# Designing a nanobody against bleomycin resistance protein

Target, bleomycin resistance protein: MFVRNKLVPELMVTDIQTSLAFWVGCLGFNIAYQRPEDGFAYLDLNGAQVMLEQVEPNAGQWLTAELSKPFGRGINLQIDVETVAPLIEQLGVAQLQLYKACKDTWYRADDVEVGQREFIVQDPDGYLVRLVERLGERPVCSL

Starting nanobody, numbered sequentially along the chain: QVQLQESGGGLVQAGGSLRLSCAASGNTLSSYATGWYRQAPGKEREFVAAIDSNGNTIYADSVKGRFTISRDNAKNTVYLQMNSLKPEDTAVYYCASFVDGYWGQGTQVTVSS

Here is the predicted structure of the unmutated complex.
Amino acid sequence: MFVRNKLVPELMVTDIQTSLAFWVGCLGFNIAYQRPEDGFAYLDLNGAQVMLEQVEPNAGQWLTAELSKPFGRGINLQIDVETVAPLIEQLGVAQLQLYKACKDTWYRADDVEVGQREFIVQDPDGYLVRLVERLGERPVCSL
Amino acid sequence: QVQLQESGGGLVQAGGSLRLSCAASGNTLSSYATGWYRQAPGKEREFVAAIDSNGNTIYADSVKGRFTISRDNAKNTVYLQMNSLKPEDTAVYYCASFVDGYWGQGTQVTVSS
């Protein structure tokens, strides 16, 4: 069931069809709602939601400055997924290179370590997309 | 284990049609997005079409209006209907799905002028 999140980033994109090929075809997002005539799509992947809007010159869109690639400088979108391996394989089929290679990291949190397996890829306009699989917890040796 | 099998490629004259199939065993394709990609000799692999789990379809501009992606849930198969084929559509076509990220070995499509 589709439930709108309270926070949903809207990404300005240069070509909505190219972006959908990436977000749907490479990352497995679903289109929850779209207005193709307006170059707009609302995407969902198990509660991770983003909106895409195609840039239209002189359309009065909400841009804080002139856009130049890579877009989204200073932001990355962290998206939790069940597993990262299928995404890496799909990106391999599409021959897309990762921005950061897949890596497991374990962080101390009190008497346990929490683990994540993550990689970073750029979408067609350069937005950093960080895909994270949660590995759970493991004990920290206290001796 | 999920296995993907492409079929339906072949030699066809320009203006002709082919239907490619991507059949899965094991898991259900209707629960995942499925995409078609192609690679011509000496060129980079490029996106062709995708169908998401809601049934929404996406097409590359070069094929829009000529190709149609569809899904038959009863056969656990995704199809790519290719009409009005051109010599520039000549490529190996690959199917990929988010069912454990498997893809097949590809099927050759050759369009003669």

Every structure and binding change here is computed, not measured.

## Design 1: A33T + N56Y

The binder's A33, in CDR1, grazes target V24 and G28. Its N56, in CDR2, rests against target I31 and hydrogen-bonds to that residue's backbone. Would A33T + N56Y help or hurt the interaction?

Result: Hurt, the model predicts. It cannot place the binder reliably, and either mutation could be responsible. The starting design remains the running best.

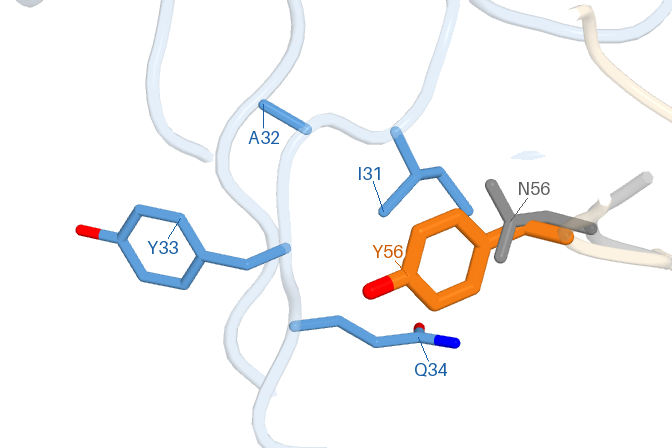
N56Y beside target I31, A32, Y33 and Q34, with the old side chain gray, the new one orange and target residues blue. Dashes in these pictures mark polar contacts in a single prediction; only those that persist from model to model count as bonds in the text.

## Design 2: S53I + F98L

Binder S53, in CDR2, hydrogen-bonds to target N30. Binder F98, in CDR3, lies against target G25 through G28, L87 and Q90. Does S53I + F98L enhance binding?

Result: No, it reduces predicted binding. No dependable complex emerges. Isoleucine lacks serine's hydrogen-bonding hydroxyl, a possible cause, but the two mutations are not separated.

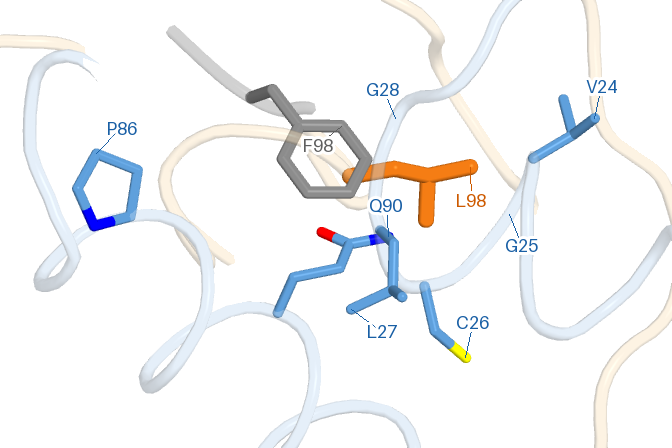
F98L, overlaid on the earlier pose, near target V24 through G28, P86 and Q90.

## Design 3: T34N + N56Y

Binder T34, in CDR1, has no steady target contact, while N56 bonds to the backbone of target I31. How would you characterise the effect of T34N + N56Y?

Result: Unfavourable: predicted binding suffers. The binder's position becomes uncertain. N56Y is common to this design and the first, which makes it a suspect.

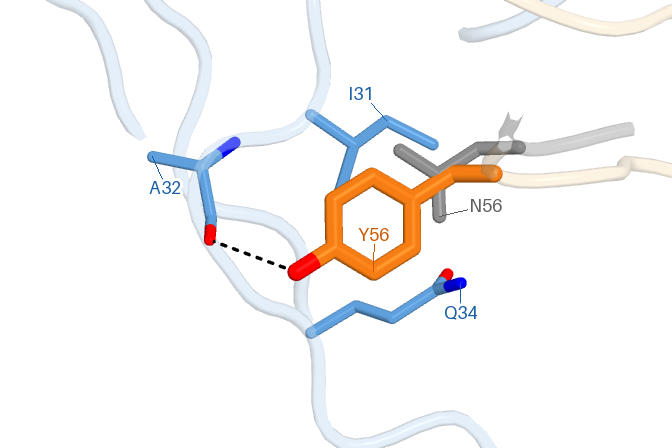
N56Y near target I31, A32 and Q34.

## Design 4: N56Y

Suppose someone swapped in N56Y alone, replacing the binder amide that bonds to target I31. Would that be an upgrade?

Result: No, a predicted downgrade. Again the model finds no convincing fit, so this mutation does harm by itself. Asparagine's short amide probably reaches the target strand's backbone in a way that tyrosine's distant hydroxyl cannot.

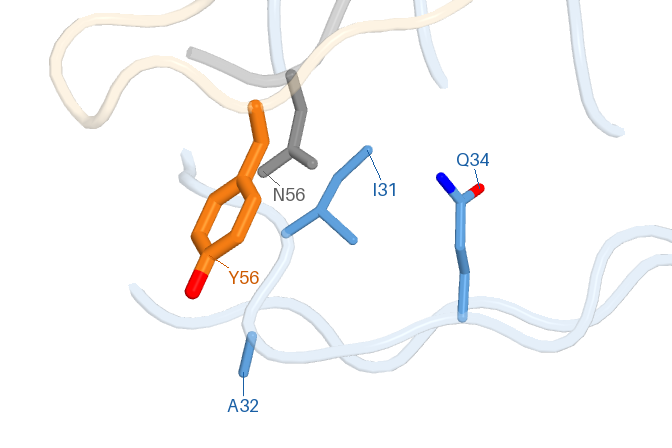
N56Y alongside target I31, A32 and Q34.

## Design 5: D52I

Binder D52, in CDR2, sits against target N30 and hydrogen-bonds to the backbone of I31. Can you tell whether D52I improves or worsens binding?

Result: It worsens the prediction, leaving no reliable placement. Isoleucine's side chain cannot accept a hydrogen bond, so it may leave a target backbone group without a partner.

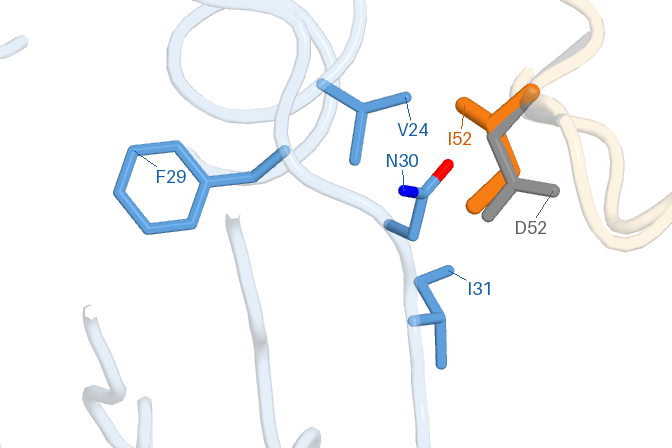
D52I, overlaid on the earlier pose, near target V24, F29, N30 and I31.

## Design 6: D52M

Methionine offers a longer, more flexible replacement for the binder aspartate that meets target N30 and I31. Would D52M help or hurt?

Result: It is predicted to hurt. The docking is uncertain here too. Flexibility apparently cannot make up for losing a short polar group at the strand.

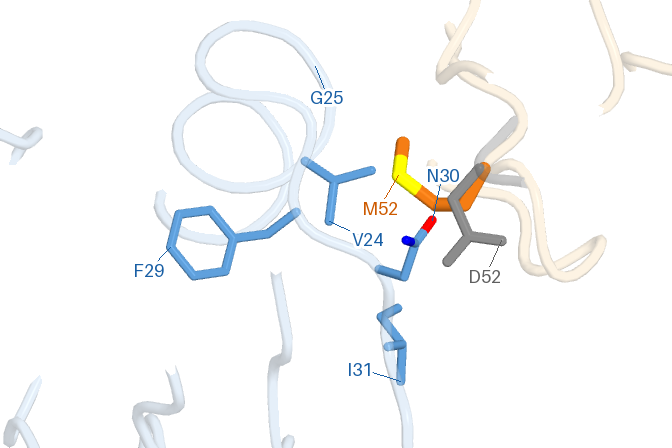
D52M, overlaid on the earlier pose, near target V24, G25, F29, N30 and I31.

## Design 7: I58V + V99N

Binder I58, in CDR2, leans on hydrophobic target residues L20, V24 and I31. Binder V99, in CDR3, makes no lasting contact. Does I58V + V99N enhance binding?

Result: Yes, it greatly enhances predicted binding and becomes the running best.

V58 keeps L20 and V24 but lets go of I31. N99 hydrogen-bonds to the backbone of target L27 and touches L45 and L87. Elsewhere, binder Y32, E44 and F47 gain contact with target L45, Q95 and G25, respectively. Binder Y37 loses its bond to target Q90, and binder R45 loses its bond to V93 and its packing against Q95.

Giving an idle position a backbone hydrogen bond is a plausible source of the gain, although neither mutation is tested alone.

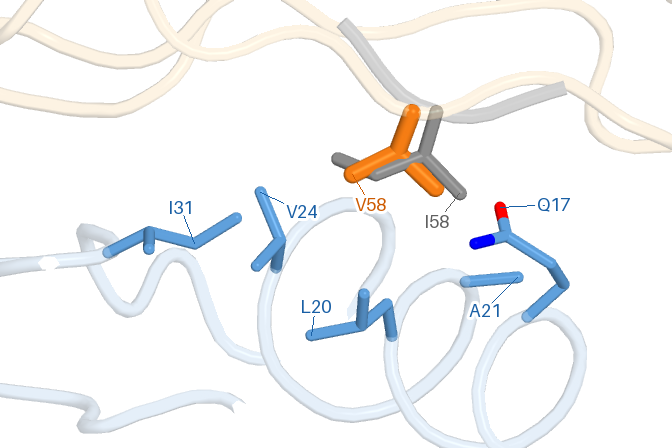
I58V near target Q17, L20, A21, V24 and I31.

## Design 8: A50N + F98S

In the running best, binder A50, in CDR2, brushes target V24 and G25, while F98 presses against G25 and Q90. How would you characterise A50N + F98S?

Result: Very unfavourable: predicted binding suffers badly, and the model settles on no clear complex. Serine may remove too much hydrophobic surface, or asparagine may crowd the target helix.

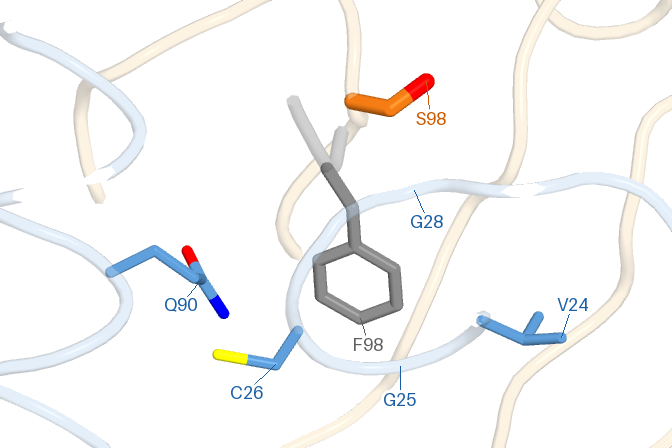
F98S, overlaid on the earlier pose, near target V24, G25, C26, G28 and Q90.

## Design 9: N56Y + V58G

Binder N56 still bonds to target I31, and V58 covers L20 and V24. Suppose someone swapped in N56Y + V58G. Would that be an upgrade?

Result: No, a large predicted downgrade, with no trustworthy pose. N56Y has already done harm alone, and glycine may add to it by uncovering the helix's hydrophobic patch.

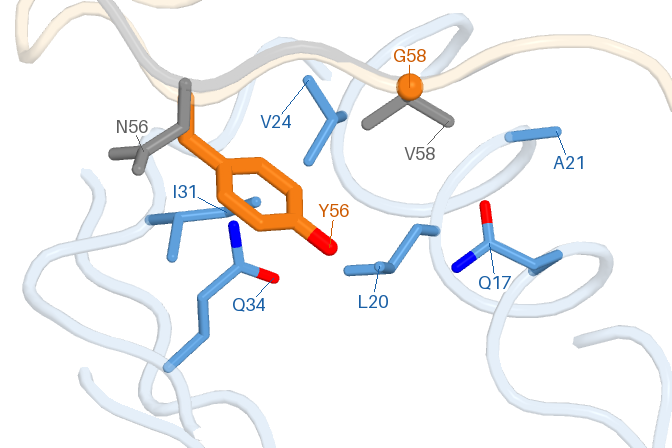
N56Y + V58G, overlaid on the earlier pose, near target Q17, L20, A21, V24, I31 and Q34.

## Design 10: D52E + Y59G

Binder D52 meets target N30 and I31, while Y59, also in CDR2, only skims target Q17. Does D52E + Y59G improve or worsen binding?

Result: It worsens predicted binding sharply, and the binder cannot be placed with confidence. Glutamate may overreach the backbone site, or glycine may loosen the binder's fold.

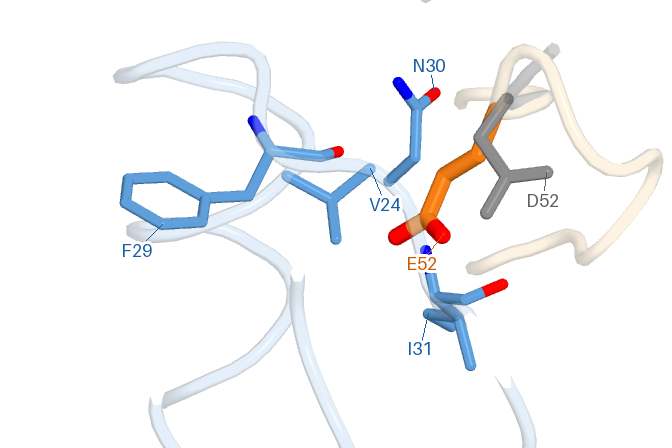
D52E, overlaid on the earlier pose, near target V24, F29, N30 and I31.

## Design 11: N54Y

Binder N54 is another CDR2 residue that hydrogen-bonds to the backbone of target I31. Would N54Y help or hurt?

Result: It hurts the prediction badly. The tyrosine lies against target N30, I31 and A32, but the hydrogen bond is gone. Binder N99 also loses its bond to target L27, and both Y32 and N99 leave target L45. The extra surface seems a poor trade for those backbone bonds.

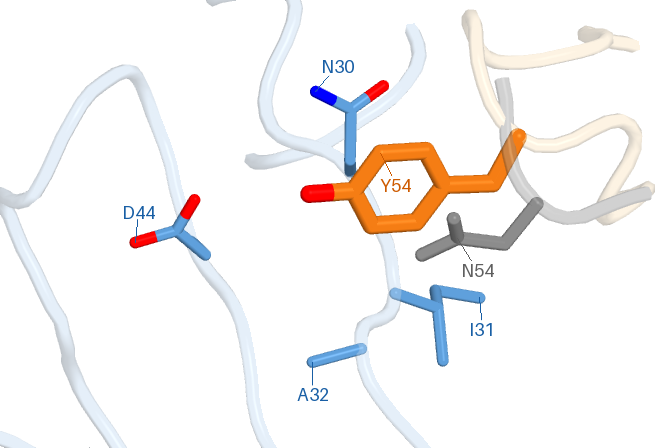
N54Y near target N30, I31, A32 and D44.

## Design 12: A33T + F98L

Binder A33 now rests on target G28, and F98 on G25 and Q90. Does A33T + F98L enhance binding?

Result: Yes, it enhances predicted binding and becomes the running best.

T33 keeps the G28 contact and adds a hydrogen bond to its backbone. L98 touches target G25, G28 and Q90. Binder N99 gains a bond from its own backbone to Q90, though it loses target L45 and L87, and binder Y32 also loses L45.

Threonine's hydroxyl probably suits the exposed backbone of this glycine, while leucine preserves hydrophobic cover. The credit cannot be divided. Both mutations appeared earlier in losing pairs, so a pair's result need not condemn each member.

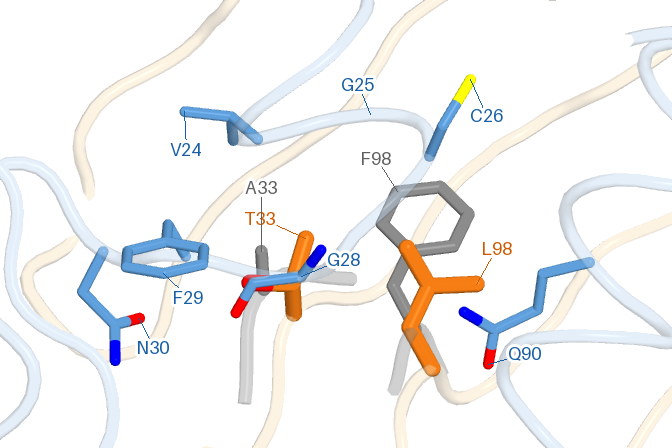
A33T + F98L near target V24, G25, C26, G28, F29, N30 and Q90.

## Design 13: T34N

Binder T34 still has no steady contact with the target. How would you characterise T34N alone?

Result: Favourable: predicted binding improves, and this becomes the running best.

N34 makes no steady contact either, so its own contacts cannot explain the gain. Its neighbour T33, however, now touches target V24 and bonds to the backbone of F29, and framework W103 reaches target Q90. The mutation may work indirectly, by adjusting how CDR1 sits.

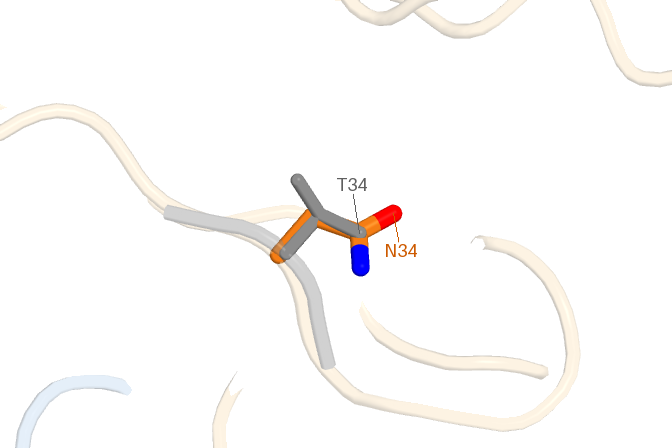
T34N, with no target residue close enough to be drawn.

## Design 14: D52E

Binder D52 still touches target N30 and bonds to I31. Suppose someone swapped in D52E alone, keeping the charge but adding a methylene. Would that be an upgrade?

Result: No, a steep predicted downgrade, with no credible docking. Taken with isoleucine and methionine, this suggests that the site needs both aspartate's polarity and its short reach.

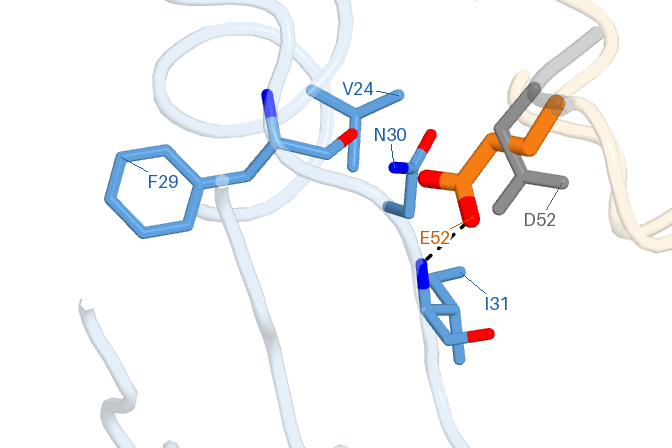
D52E near target V24, F29, N30 and I31.

## Design 15: N56Y + D100T

Binder N56 retains its bond to target I31, while D100, in CDR3, has no regular partner on the target. Can you tell whether N56Y + D100T improves or worsens binding?

Result: It worsens predicted binding, so the running best stands.

Y56 touches target I31 and Q34 but makes no backbone bond. T100 grazes target P86 and Q90, and binder N99 adds a bond to Q90. Meanwhile, binder T33 loses V24 and its bond to F29. Tyrosine evidently can fit here, but its packing probably does not repay the lost hydrogen bond.

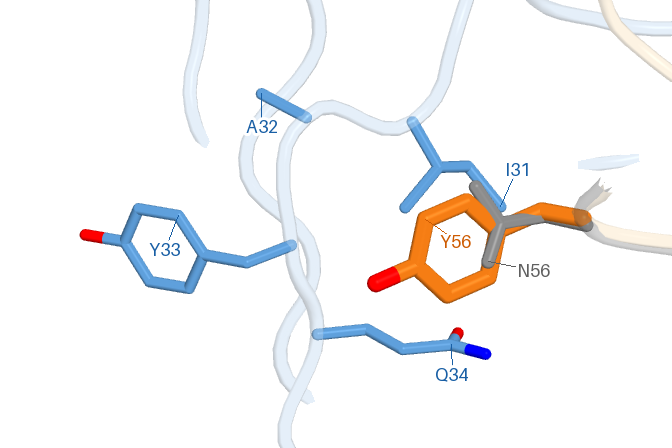
N56Y near target I31, A32, Y33 and Q34.

## The overall best

Design 13 carries A33T + T34N + I58V + F98L + V99N. It has a confidently modelled interface and is predicted to bind far better than the start.

Final sequence: QVQLQESGGGLVQAGGSLRLSCAASGNTLSSYTNGWYRQAPGKEREFVAAIDSNGNTVYADSVKGRFTISRDNAKNTVYLQMNSLKPEDTAVYYCASLNDGYWGQGTQVTVSS

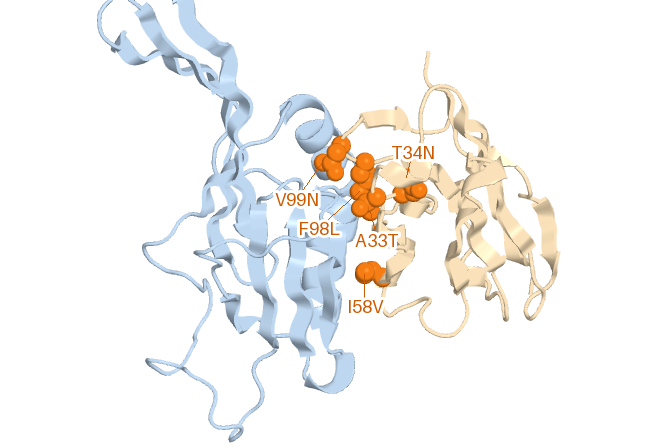
The final complex, with the target pale blue, the binder pale orange and side chains changed from the start as orange spheres.

## What this target wants

The predictions favour short polar side chains facing the target's exposed backbone. Binder D52, N54 and N56 bond to the strand at I31, with S53 holding N30. Binder T33 bonds to G28, F29 and N30, and N99 to L27. Asparagine at binder position 34 appears to support this arrangement indirectly.

Against the target helices, the favoured side chains are mostly hydrophobic: binder V58 on L20 and V24, and L98 on G25 and Q90. The framework contributes too, with F47 on A21 and G25, Y37 bonded to G25, and W103 and R45 on V93.

The predictions argue against tyrosine at binder positions 54 and 56, and against lengthening D52 or making it hydrophobic. S53I, A50N, F98S, V58G and Y59G also call for caution, though each lost only as part of a pair. Overall, the modelled interface favours well-placed backbone hydrogen bonds over added bulk.